Designing a minibinder against Fra a 1.07

The target was the major strawberry allergen Fra a 1.07, from Fragaria ananassa.

Target sequence: MGVFTYETEFTSVIPPPRLYKAFVLDTDNLIPKIAPQAVKSTELVQGDGGVGTIKKIHLGEGSEYSYVKHQIDGLDKDNFVYNYSIIEGDAIGDKVEKISYEIKLVASPSGGSIIKSTSHYHCKGEVEIKEEHVKAGKERAAGLFKIIENYLLGNPDAYN

Starting binder, the first template: GEEELTEEDIKLKLDEMTMRFIGEIMDFMKENLKIKSVTREDLDKLYDELAEKYEVKEIFDEKNAEKLKRILSKWIDVMLKVFEN

Here is the predicted structure of the unmutated complex.
Amino acid sequence: MGVFTYETEFTSVIPPPRLYKAFVLDTDNLIPKIAPQAVKSTELVQGDGGVGTIKKIHLGEGSEYSYVKHQIDGLDKDNFVYNYSIIEGDAIGDKVEKISYEIKLVASPSGGSIIKSTSHYHCKGEVEIKEEHVKAGKERAAGLFKIIENYLLGNPDAYN
Amino acid sequence: GEEELTEEDIKLKLDEMTMRFIGEIMDFMKENLKIKSVTREDLDKLYDELAEKYEVKEIFDEKNAEKLKRILSKWIDVMLKVFEN
Repeated sequence: MGVFTYETEFTSVIPPPRLYKAFVLDTDNLIPKIAPQAVKSTELVQGDGGVGTIKKIHLGEGSEYSYVKHQIDGLDKDNFVYNYSIIEGDAIGDKVEKISYEIKLVASPSGGSIIKSTSHYHCKGEVEIKEEHVKAGKERAAGLFKIIENYLLGNPDAYN
Repeated sequence: GEEELTEEDIKLKLDEMTMRFIGEIMDFMKENLKIKSVTREDLDKLYDELAEKYEVKEIFDEKNAEKLKRILSKWIDVMLKVFEN
């Protein structure tokens, strides 16, 4: 059993408080609205939105098994920290037991945000994680942040 | 399997390509917001350019290539509606 760790960063022109409100605090309402191809809907199956909450996220068009369950592992509004785990879904099963994420938004010197993301793939046995799967996750995150950024730029009154 | 694409592999590639196209389209929109209006026709043309650039027809069969196009088309409609308000 092994844990494989990957680090990445994204950038945005949106400052951390506003980006955190949109991406983390209101994500369940915002993402289905602006990116229904990624997320169709989200329901809470356990908890009220705080740490320990389990969400069932119905993914967008294209898959009958297109749901994932996220568990919220940590929230820190003052330091813009959001930690969660994917505990069920297409990527979870025989090879991977869970994928945990640690996300922190940091103010950029140029006035926006640096989004620092660490992922931990908790693999079963001697399973090897294909680079393609890690890359797909990074591309998905990058796309979502770009959609959120453009929405916020086009809607200056949102999430102030 | 050693060299053959599973249904899961195809689904993963489709998801990756979808988000890649969205990123490219959002970058295009960001560069054009101040200079000129972007029309649906501009975005349809951009889609065709991206499909050629990323070799969609070489990677996907006809069914999945059409699925990608349909997903992006619906998302473009949503994006244009949301950003007009």

All structures and effects on binding described here came from a computer model, and none was measured in a laboratory.

With N85T, at the binder's C-terminus, predicted affinity decreased. The asparagine had only grazed target N155, and the variant could not be placed reliably on the target. So faint a contact did not explain the loss.

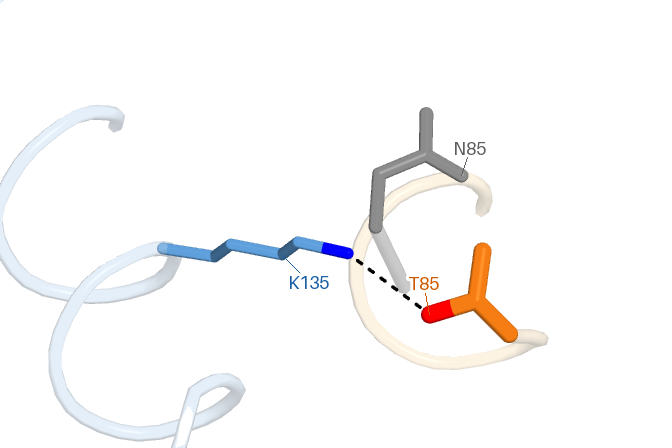
N85T with target K135, the old binder overlaid on the new pose, showing the old side chain in gray, the new in orange and the target residue in blue. Each close-up shows one of several predicted models, with close polar atoms joined by dashes; the discussion ignores those that don't recur across predictions.

V78I, in binder helix 3, left computed binding about the same. Valine had rested against target P36. The larger isoleucine gave no trustworthy model of the complex, and the template was kept.

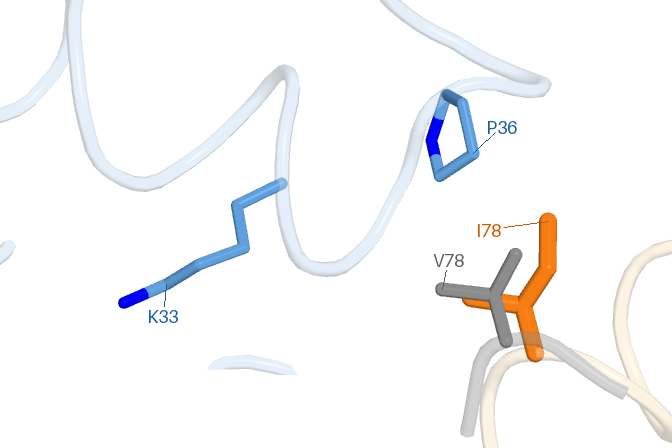
V78I with target K33 and P36.

K11Y/L12H/D27E, all in helix 1, made predicted binding weaker. Binder K11 had brushed target Y65, S66 and D90, L12 had lain against target H133 and A136, and D27 had formed a salt bridge with target K146. The new contacts were uncertain, and this variant alone could not apportion the loss.

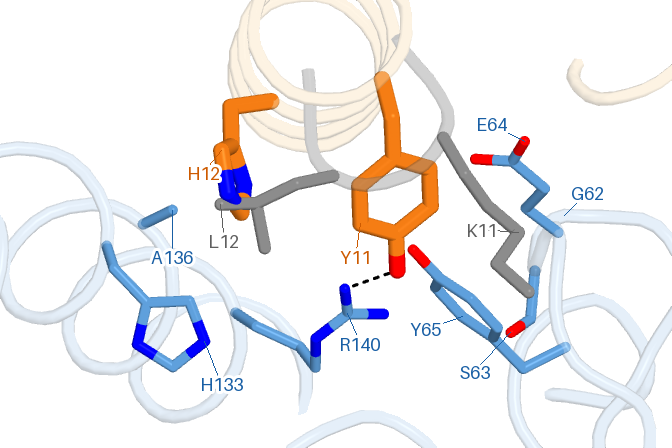
K11Y and L12H with target E64, Y65, H133, A136 and R140.

Computed binding went down with M19Q, in helix 1. Methionine had leaned on target R140, whereas glutamine's placement was unclear. A polar amide was probably a poor substitute at a position suited to hydrophobic packing.

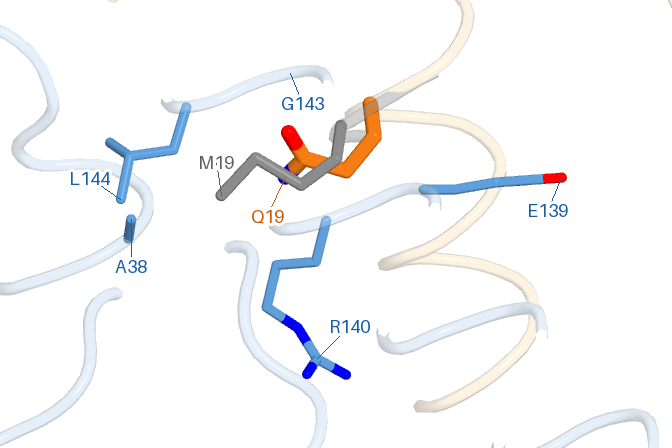
M19Q with target A38, E139, R140, G143 and L144.

When D27E was tried alone, predicted affinity decreased. Aspartate had both touched target K146 and paired with its charge, and the variant yielded no dependable pose. Since glutamate kept the charge, the shorter reach of aspartate seemed to matter.

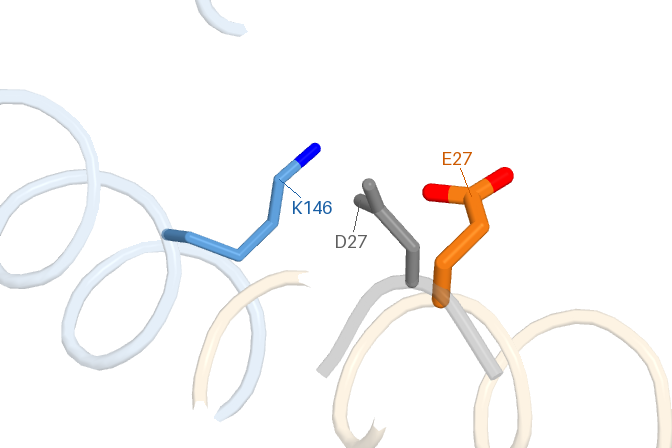
D27E with target K146.

K11Q/G23Y/M26L, in helix 1, left predicted binding essentially unchanged. Binder Q11 met target E64, and Y23 covered target A142 and K146, where glycine had hardly reached K146. Binder L26 kept methionine's contacts with target K146 and N150 and added I147, while binder L12 lost target A136. The added contacts brought no net benefit, and the starting design remained the template.

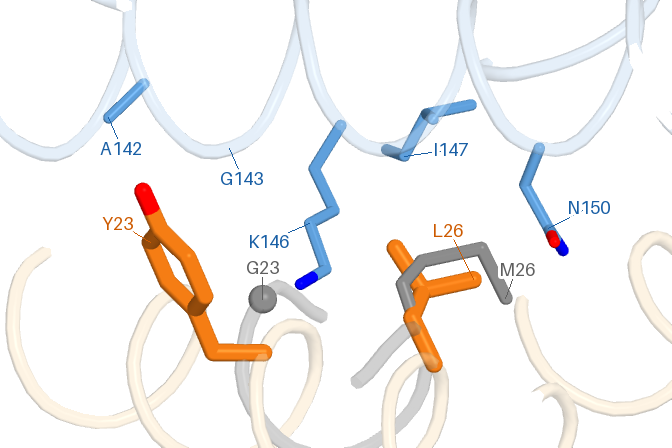
M26L and G23Y with target A142, K146, I147 and N150.

With R20Y, also in helix 1, predicted affinity held roughly steady. Arginine had formed a salt bridge with target E139 while sitting near the positive target K135. Losing attraction and repulsion together may have evened out, although the variant's pose was too uncertain to tell.

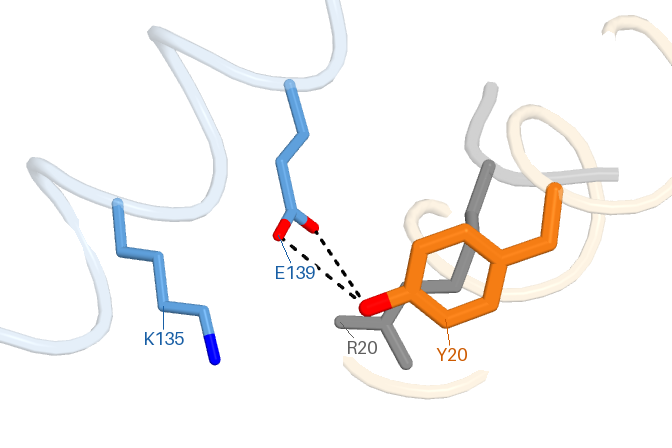
R20Y with target K135 and E139.

K74R, in helix 3, made little difference to computed binding. Lysine had paired with target E61, whereas arginine found no lasting partner. Binder R70 also lost its bridge to E61, but binder D9 gained one to target K130, perhaps in compensation. The change was not carried forward.

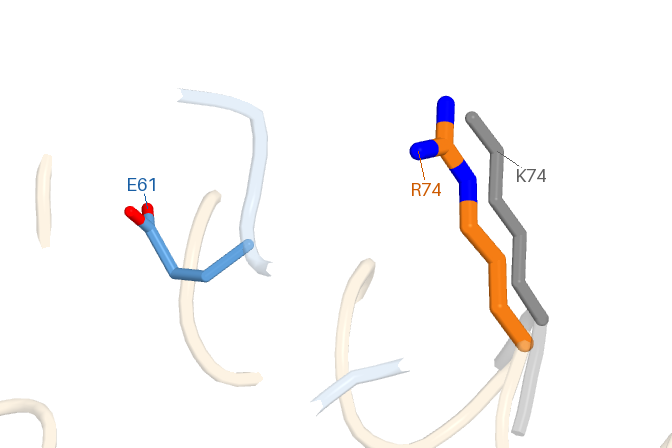
K74R with target E61.

With D15E, in helix 1, predicted affinity increased. Both aspartate and glutamate formed a salt bridge with target R140, so the extra methylene presumably let the charges meet in a more comfortable geometry. The same substitution had been unfavorable at binder position 27, a reminder that the preferred length depended on the site. This variant became the template.

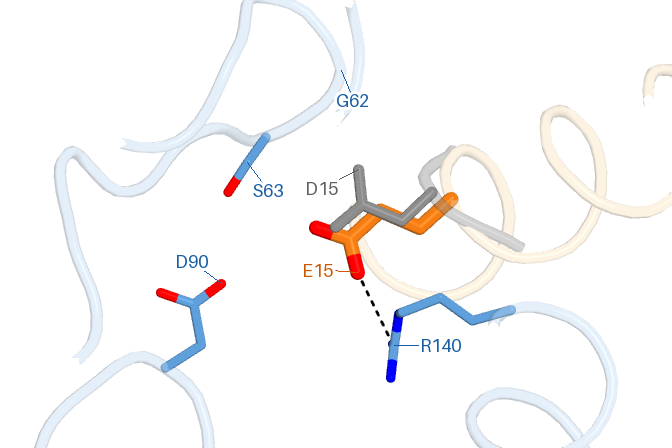
D15E with target G62, S63, D90 and R140.

E16N, at the next binder position, made predicted binding weaker. Glutamate had lain against target A136 and E139, despite sharing the latter's charge. Asparagine kept both contacts and replaced the repulsion with a hydrogen bond, so the local contacts did not explain the result. Farther away, binder V78 lost touch with target I34.

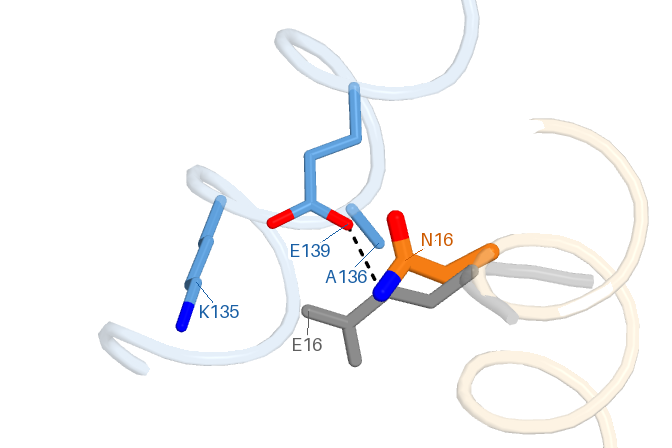
E16N with target K135, A136 and E139.

For I22L/M26Y/E84Y, computed binding went down. In helix 1, I22 had touched target Q37 and I147, but leucine held neither, and Y26 met target I147 and N150 where methionine had met K146 and N150. Binder loop position 84 lost its faint contacts. The whole binder shifted, and its W75 lost a hydrogen bond to the backbone of target I34. No single change could be blamed.

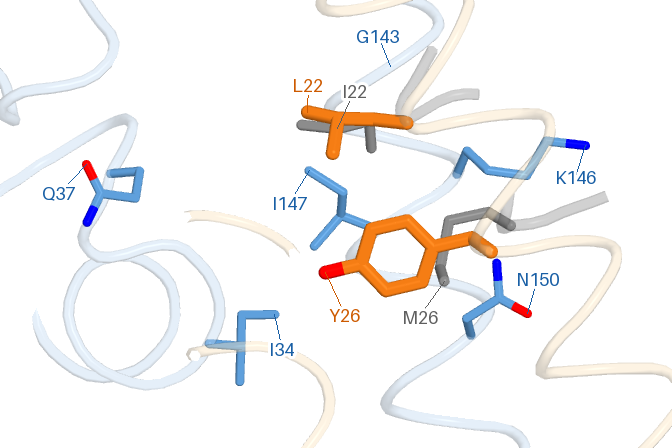
M26Y and I22L with target Q37, K146, I147 and N150.

Predicted affinity decreased with I71L, in helix 3. Isoleucine had sat against target Q37 and E61, while leucine met E61 and G62. The hydrogen bond from binder W75 disappeared, as did the salt bridge from binder K30 to target E149. Isoleucine's branching near the backbone may have seated the helix better against these target loops.

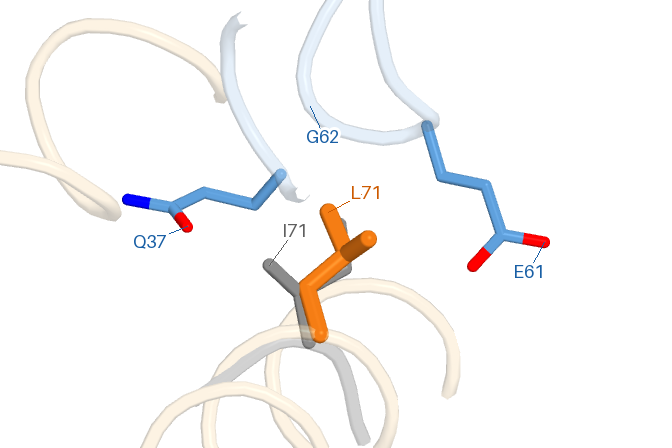
I71L with target Q37, E61 and G62.

D9E/M19W/W75Y made predicted binding far stronger. Where binder M19 had touched only target R140, tryptophan spread across A38, E139, R140, G143, L144 and I147. Binder E9 formed a salt bridge with target K130, where aspartate had lacked a steady partner. In helix 3, Y75 hydrogen-bonded to the backbone of target Q37 instead of I34 and lay against Q37 and A38, while binder R70 and I71 lost their contacts with target E61.

The broad indole ring plausibly filled space beside the small target residues A38 and G143, consistent with the poorer showing of polar glutamine there. However, none of these changes was tested alone, so the credit belonged to the set. All entered the template.

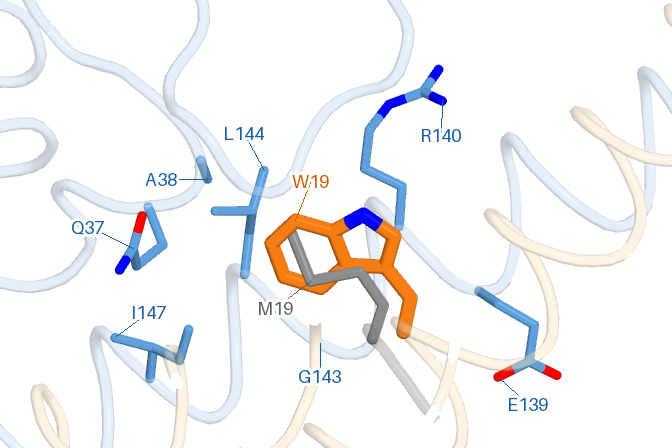
M19W with target A38, E139, R140, G143, L144 and I147.

With E16V, computed binding went down. Glutamate had touched target K135, A136 and E139; valine traded E139 for E132, and binder W19 lost target I147. Asparagine and valine are both shorter, uncharged and less favorable in a helix, so glutamate's reach, its charge near target K135 or its support of helix 1 may have mattered.

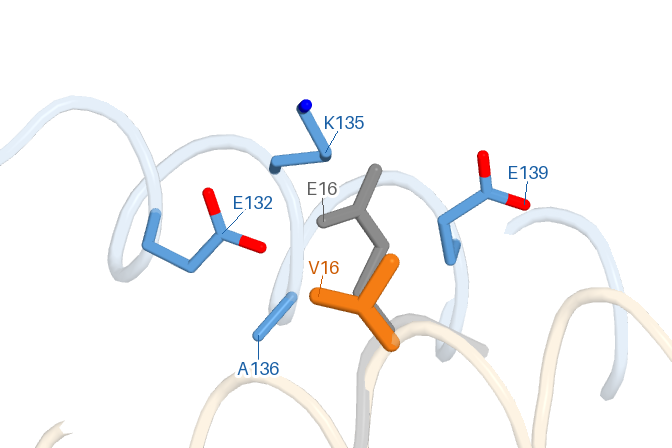
E16V with target E132, K135, A136 and E139.

After V78E, in helix 3, computed binding went up slightly. Glutamate rested on target P36 and Q37 just as valine had, so the contacts offered no clear reason for the small gain. The change was kept.

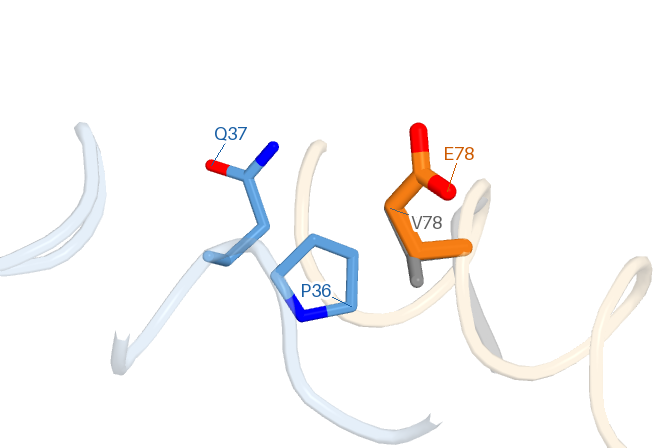
V78E with target P36 and Q37.

The best design overall carried D9E/D15E/M19W/W75Y/V78E, and its predicted binding was far stronger than that of the start, with a confidently modelled interface.

Final sequence: GEEELTEEEIKLKLEEMTWRFIGEIMDFMKENLKIKSVTREDLDKLYDELAEKYEVKEIFDEKNAEKLKRILSKYIDEMLKVFEN

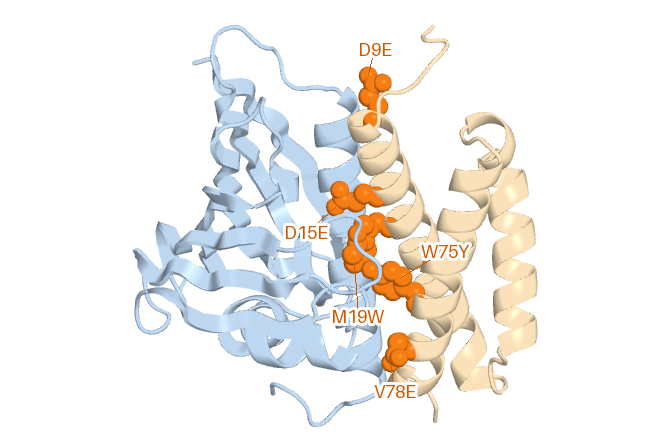
The final complex, with the target in pale blue, the binder in pale orange and the side chains that differ from the start as orange spheres.

The predictions favored a binder with a large aromatic side chain at position 19, facing the target helix around R140, G143 and I147, alongside hydrophobic binder residues I22 and M26. That tryptophan was favored in combination with binder E9 and Y75. Salt bridges lined helix 1, from binder E9, E15, R20, D27 and K30 to target K130, R140, E139, K146 and E149, respectively. The longer acid was preferred at 15 and the shorter at 27, while R20 could be replaced at little predicted cost. On helix 3, binder I71, Y75 and, marginally, E78 suited the target loops around Q37 and G62.

The predictions argued against glutamine at binder position 19, asparagine or valine at 16, glutamate at 27, leucine at 71 and threonine at 85. They did not automatically reward extra contacts or the removal of an apparent repulsion, and they often distinguished between side chains of very similar chemistry.